Substitutions in a minibinder directed at a YdhG-like protein

A loop tyrosine, able both to pack against side chains and to form hydrogen bonds, is the most distinctive residue of the binding site on the target, a YdhG-like domain-containing protein from Micrococcales. All structures and outcomes described here are computed rather than measured, and real binding may differ.

Target sequence: MGTAVITYLSTIDGADRAALERVYKIAREIVPEAQEGTSYGMAALIYRGKGLIATVRAKKFLALYPYSGAVVAANLNVLANFETTTGSIHYSAEHQLPDIALQSIVTARRAEIDAKTR

Starting binder, 65 residues: GEPTEEELREDAIDALEDLIGFLLAYAELGDLLSPEATAREFEEKMRAFREALEEFKRKRAENRQ

Folding the sequences together gives this model.
């Protein structure tokens, strides 16, 4: 369980791998107690038993998935230059999310988890 | 103590919300997910919801007596 993210990333090379790794690095800086696992069928960081974030490679984009449509909706102001869906944010190795956007999203999801976890 | 009907209803709602969250992730990202892990997680969440729903229904029926 503790190797799901590193195992997933081992299947990816080049600039895409580096971009995905950067997301997890920033997330771990904010939530250092998060552990690697699987949530909703994706390799993810897990915090207090819930999916904190996952980021994965699709055919035409990279996706950030914060396990919360509310988190995506609350952060649209910092995501203006990125395509979003209800539950995900699309990016690429050539057009990555800025640090401030990643920090805001991870912080919001952690706060959601903390509010619902006793 | 034994869970109340309201507590069992909330448990069933929580399990349903978790199942819905998983299905929404699958609809958005299903081509990207491990087929085996996805199938296993879906079955686990379906089972959890079914069990929680049946416990709620059983308690509700008891309370109507």
């Amino acid at each position: 369980m503790g190797t799901a993210v590193i195992t997933y990333l081992s299947t990816i090379d080049g600039a895409d791998r580096a971009a995905l790794e950067r997301v997890y690095k920033i997330a771990r800086e904010i939530v250092p107690e998060a552990q690697e696992g699987t949530s909703y069928g994706m390799a993810a960081l897990i915090y207090r038993g819930k999916g904190l974030i996952a980021t994965v490679r699709a055919k035409k984009f990279l996706a950030l998935y914060p396990y919360s449509g509310a988190v995506v909706a609350a952060n649209l102001n910092v995501l203006a230059n990125f395509e979003t869906t209800t539950g995900s944010i699309h990016y690429s190795a050539e057009h990555q999310l800025p640090d401030i956007a990643l920090q805001s999203i991870v912080t919001a999801r952690r706060a959601e988890i903390d509010a619902k976890t006793r | 103590g034994e869970p109340t009907e309201e507590e069992l209803r909330e448990d069933a709602i929580d399990a349903l919300e978790d199942l819905i969250g998983f299905l929404l992730a699958y609809a958005e990202l299903g081509d990207l997910l491990s087929p085996e892990a996805t199938a296993r997680e879906f079955e686990e969440k379906m089972r959890a919801f079914r069990e929680a729903l049946e416990e709620f229904k059983r308690k509700r029926a008891e309370n109507r007596q």

The binder meets the target with two helices and their connecting loop. Binder D18, F22, A25, E41 and K45 surround the tyrosine, target Y40, while binder E28, L29 and L32 reach neighbouring strands and loops.

The first candidate, with L29H and S34L, is predicted to bind less strongly than the starting design. In the first helix, L29 packs against target M42 and Y65, while loop residue S34 grazes target G41. Histidine may be too polar for the leucine's patch, but the candidate cannot be placed reliably, and neither substitution is tested alone.

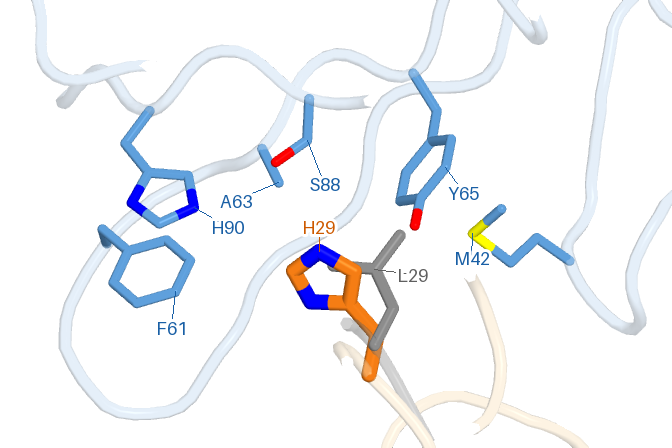
Binder substitution L29H, with the old side chain in gray, the new one in orange and target residues, including M42 and Y65, in blue. In every panel, a dashed line is a polar contact in that particular model; the text goes by what most predictions agree on, which may be fewer bonds.

Following L33D and E41Y, predicted affinity decreases relative to the starting design. Loop residue L33 rests on target G41 and M42, and E41, in the second helix, hydrogen-bonds to the backbone of target Y40 and G41. The new arrangement is uncertain, but losing either the nonpolar contact or the carboxylate could be costly.

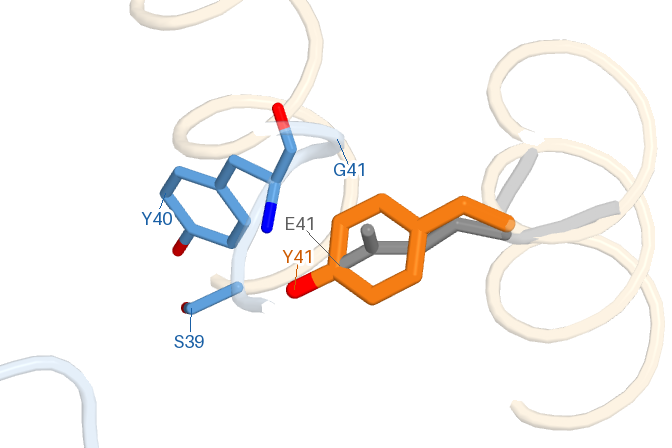
E41Y near target S39, Y40 and G41, with the variant laid onto the earlier design's pose.

The binder with L32Q is predicted to outbind the starting design and becomes the best design so far. The loop leucine packs against target V56 and A58, whereas glutamine hydrogen-bonds to the backbone of target R57. An exposed backbone group on this strand plausibly favors an amide partner. Elsewhere, binder D14, L24 and E28 gain packing with target K116, T86 and F61, respectively, although contacts with target T85 and M42 are lost.

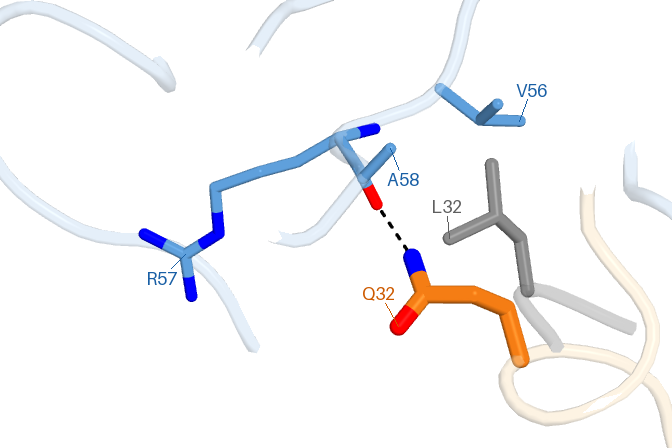
L32Q beside target V56, R57 and A58.

Due to E28L and D31L, the modelled interaction is severely undermined. In the first helix, E28 hydrogen-bonds to target Y65, S88 and H90, and loop residue D31 forms a salt bridge with target K59. Leucine can do neither, which probably explains the loss, although no dependable bound structure emerges.

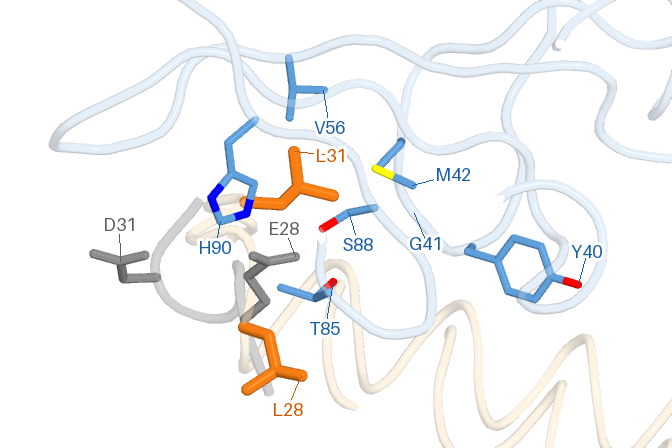
E28L and D31L, with target residues including T85, S88 and H90.

For Q32M with M46E, computed binding is weaker than for the best design so far. Methionine lacks the amide that bonds to target R57, and binder M46, which has no stable target contact, may support the fold from the second helix. With the candidate's placement unresolved, either could be responsible.

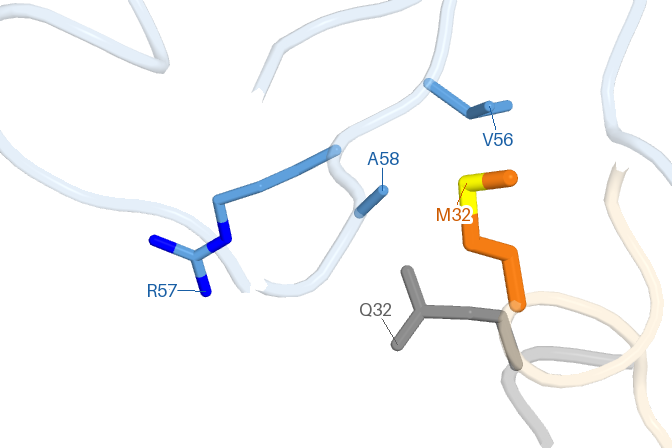
Q32M beside target V56, R57 and A58.

The G21L and E54A variant is predicted to bind much more strongly, and both substitutions are carried forward. Glycine in the first helix only brushes target Y40, whereas leucine packs against target Y40, S68 and T86. Binder L29 also gains contact with target V56. Filling space beside the tyrosine is a plausible benefit, but E54A in the second helix may contribute despite making no lasting contact.

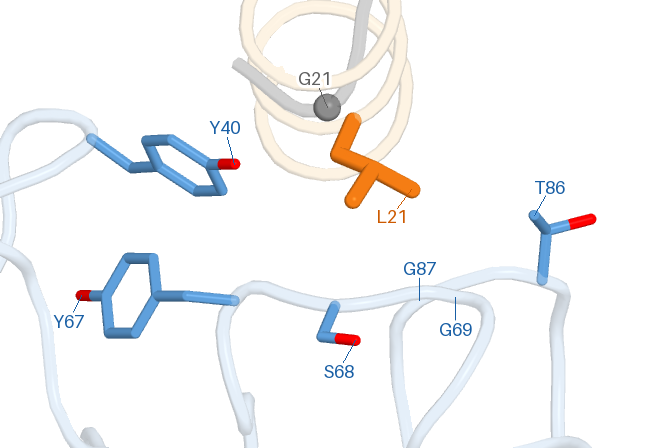
G21L among target Y40, S68 and T86.

Following L21H and A25Y, predicted affinity falls far below that of the best design so far. Histidine keeps target Y40 and S68, trades T86 for Y67 and bonds to the G69 backbone. One helical turn along, A25 rests on target Y65 alone, while its replacement also reaches target Y40, M42, Y67 and G87. The added contacts do not explain the loss; crowding might, as binder E28 loses its packing with target F61.

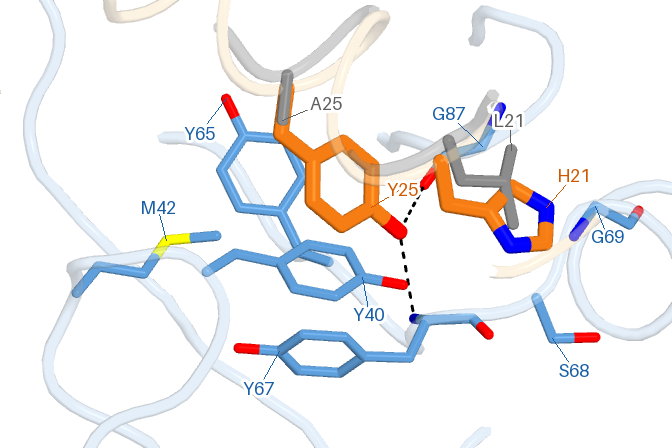
A25Y and L21H among target Y40, M42, Y65, Y67 and G69.

The binder with F22M and S34P is expected to outbind the best design so far, and it takes that place. Methionine in the first helix packs against target Y40 as phenylalanine does, and the loop proline only skims target G41. Binder Y26 and E41 gain packing with target Y40 and S39, respectively. A more adaptable side chain, a stiffer loop or both may help.

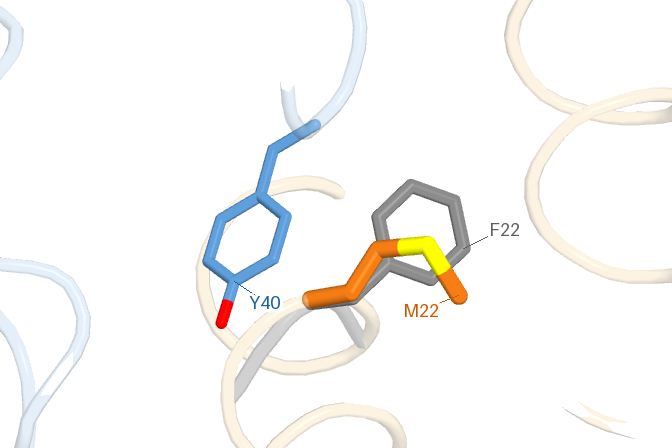
F22M beside target Y40.

Due to E41P, the predicted interaction is undermined. Proline still lies against target Y40 but gives up the glutamate's contact with target S39 and its hydrogen bonds to the Y40 and G41 backbone. Those bonds appear useful, though proline may also distort the second helix.

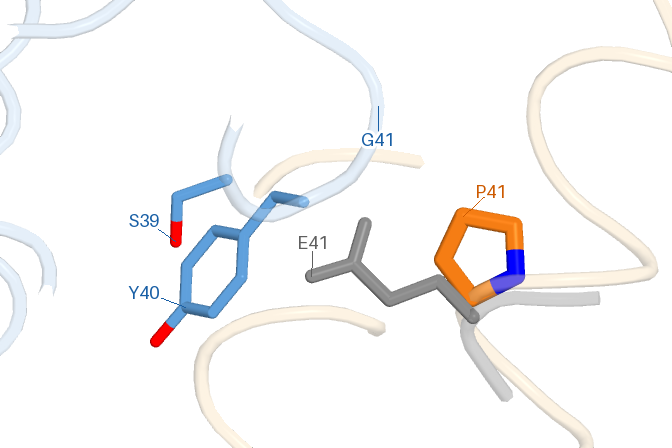
E41P beside target S39, Y40 and G41.

For the reversion L21G, computed binding is roughly unaltered, and leucine is retained. Glycine gives up the packing against target Y40, S68 and T86, and the salt bridge from binder D31 to target K59 disappears, while binder P34 settles against target G41. The leucine thus seems dispensable in this background, which cautions against crediting it alone with the earlier gain.

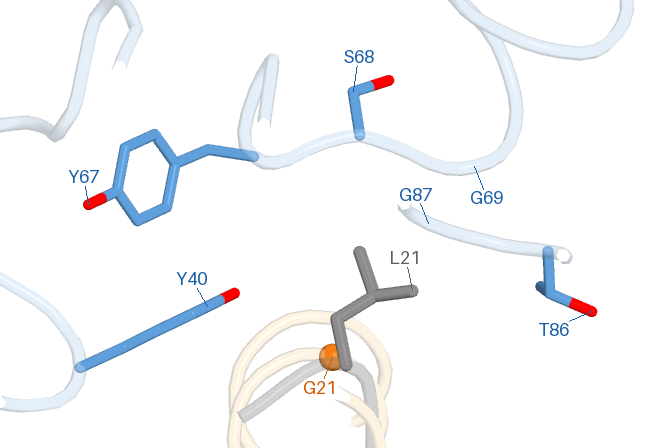
L21G among target Y40, S68 and T86.

The L33E and E41R variant is expected to bind less strongly than the best design so far. Binder position 33 makes only glancing contact either way. Arginine packs against target G41 without the glutamate's backbone hydrogen bonds, and binder Q32 loses its hold on target R57 and A58. The cost may therefore arise on both sides of the binder loop.

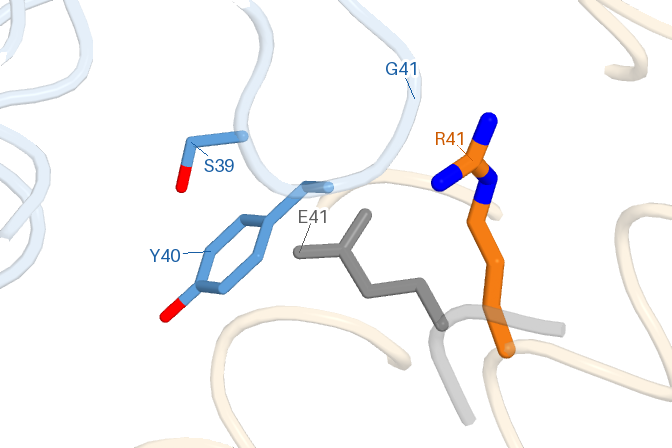
E41R beside target S39, Y40 and G41.

Following P34A, predicted affinity decreases. Both residues scarcely reach target G41, so direct contact does not explain the result. Binder L29 loses its packing with target A58, suggesting that proline helps by holding the loop and its neighbours in shape.

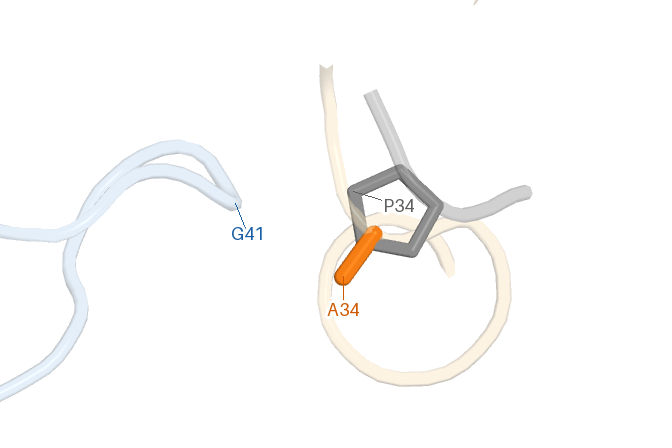
P34A near target G41.

The binder with D14Q and E41F is predicted to fall far short of the best design so far. In the first helix, glutamine still touches target K116 but cannot keep the aspartate's salt bridge. Phenylalanine lies against target G41 and lacks the glutamate's bonds to that loop. Removing two polar anchors together may account for the size of the loss.

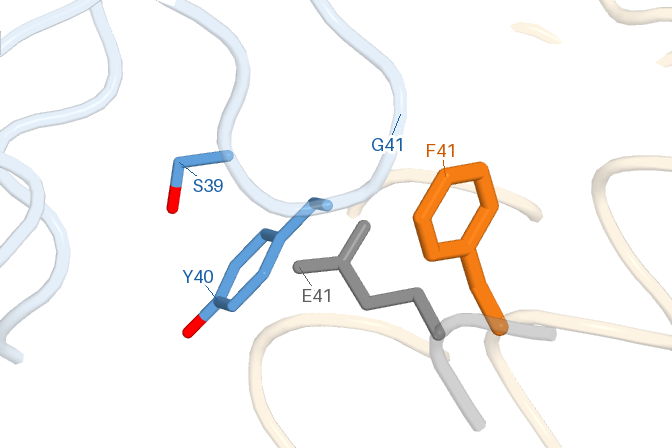
E41F beside target S39, Y40 and G41.

Due to L21R and K45Q, the modelled interaction is greatly weakened. Arginine keeps contact with target Y40 and S68 but brings a positive charge near target K116, which loses its packing with binder D14. In the second helix, K45 lies against target Y40, which glutamine hardly reaches. Repulsion and reduced packing may both contribute.

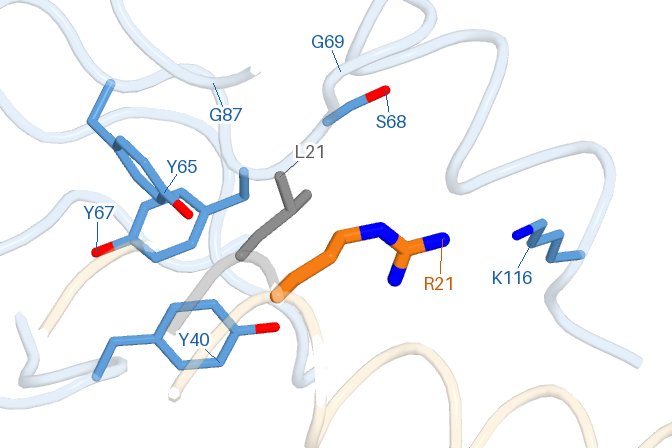
L21R among target Y40, Y67, S68 and K116.

For A25Q with K45V, computed binding is much weaker. Glutamine adds target Y40 to the alanine's contact with Y65, but binder D18 loses its hydrogen bond to Y40 and binder L21 its packing there. Valine also lacks the lysine's contact with that ring. The larger residue at binder position 25 may be displacing its neighbours.

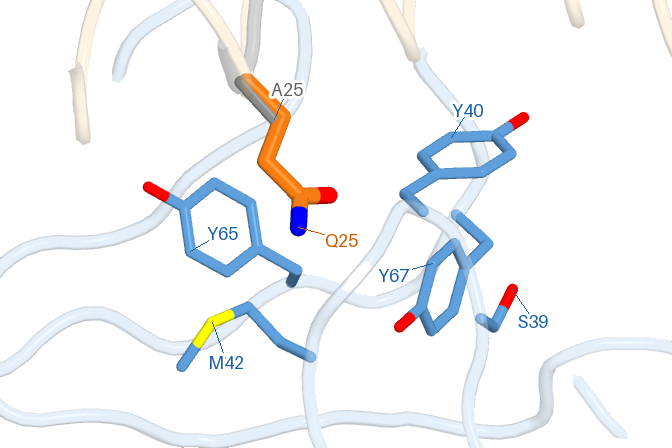
A25Q among target Y40, M42 and Y65.

The L21F and K45R variant is predicted to bind less strongly than the best design so far. Phenylalanine keeps the leucine's partners and adds target G69, while arginine stays on target Y40 and adds a hydrogen bond to target S39. These contacts offer no explanation for the decline.

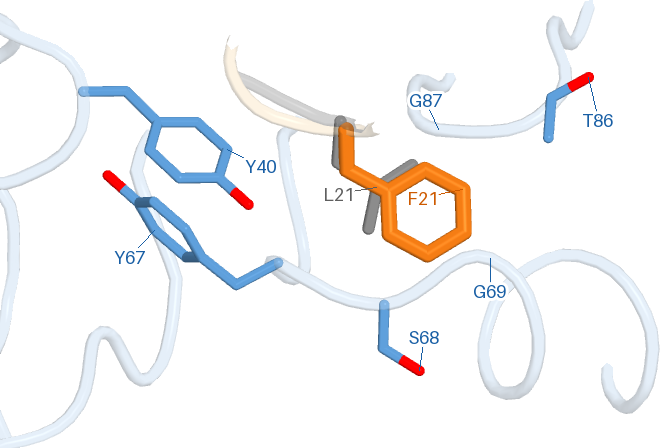
L21F among target Y40, S68, G69 and T86.

Following L21I and M22V, predicted affinity drops sharply. Both new residues still touch target Y40, with isoleucine trading target T86 for Y67. However, binder A25 and Y26 lose their packing with target Y65 and Y40, and binder D11 its salt bridge to target R118. Adjacent beta-branched residues, which generally suit helices poorly, may shift the first helix.

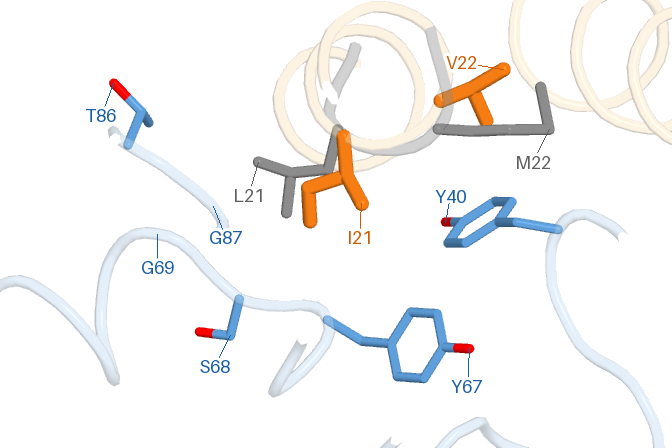
L21I and M22V among target Y40, Y67, S68 and T86.

The binder with L21G and Q32L is expected to underperform the best design so far by a wide margin. Glycine again makes only faint contact, and leucine keeps target A58 but cannot bond to the R57 backbone. Binder D14 and L24 lose target K116 and T86, although binder E28 gains hydrogen bonds. Since L21G alone changes little, the loss points to Q32L or to the combination.

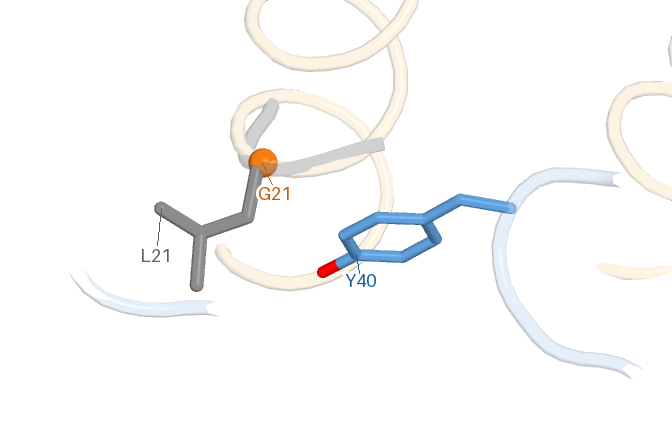
L21G near target Y40, with the old binder laid onto the new pose.

Due to L21I and K45F, the predicted interaction is strongly undermined. Isoleucine keeps target Y40 but exchanges S68 and T86 for Y67 and G87. Phenylalanine replaces lysine against target Y40, and binder D18 loses a hydrogen bond to that tyrosine. Either substitution could disturb the fit around the ring.

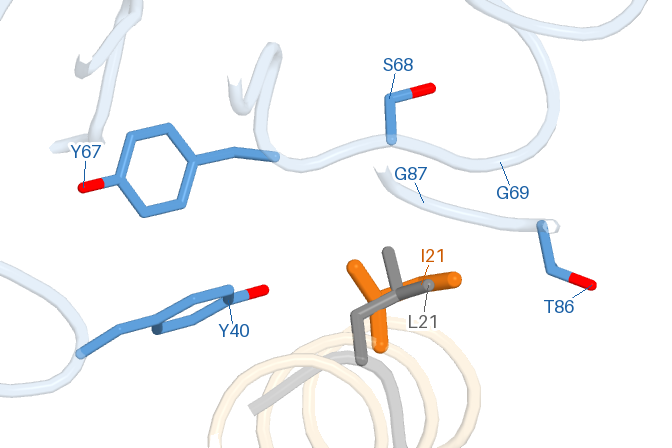
L21I among target Y40, Y67 and G87.

The best design overall carries G21L, F22M, L32Q, S34P and E54A. Its interface is modelled with confidence, and it is predicted to bind far more strongly than the starting design.

Final sequence: GEPTEEELREDAIDALEDLILMLLAYAELGDQLPPEATAREFEEKMRAFREALAEFKRKRAENRQ

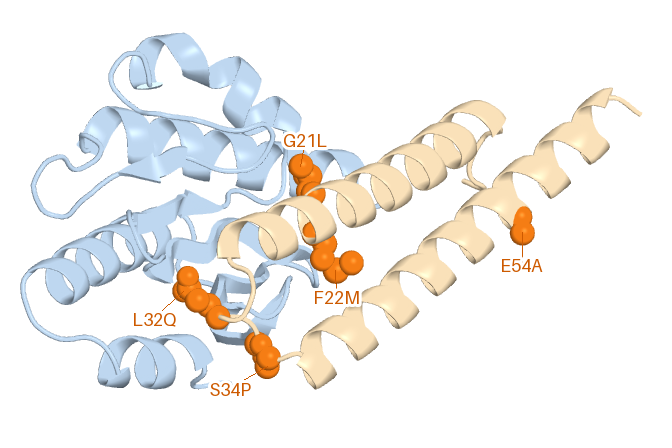
The final complex, with the target in pale blue, the binder in pale orange and side chains that differ from the start as orange spheres.

The predictions favor a binder that surrounds target Y40, using L21, M22, Y26 and K45 for packing and the carboxylates of D18 and E41 for hydrogen bonds. Along the target strands, they favor a small residue at binder position 25, a nonpolar one at 29, a glutamate at 28 that bonds to target Y65, S88 and H90, and a glutamine at 32 that reaches the target R57 backbone. Proline is preferred over alanine at binder position 34, and acidic binder residues at 11, 14 and 31 complement target R118, K116 and K59. Single substitutions support Q32, P34 and E41; the other preferences rest on paired changes or contacts alone.

Binder position 21 accepts leucine or, with the rest of the final design intact, glycine, whereas candidates with histidine, arginine, phenylalanine or isoleucine there, each alongside another substitution, fare worse. The predictions also disfavor removing side chains that bond to the target backbone, and candidates that enlarge binder A25 or replace K45, even when they add contacts.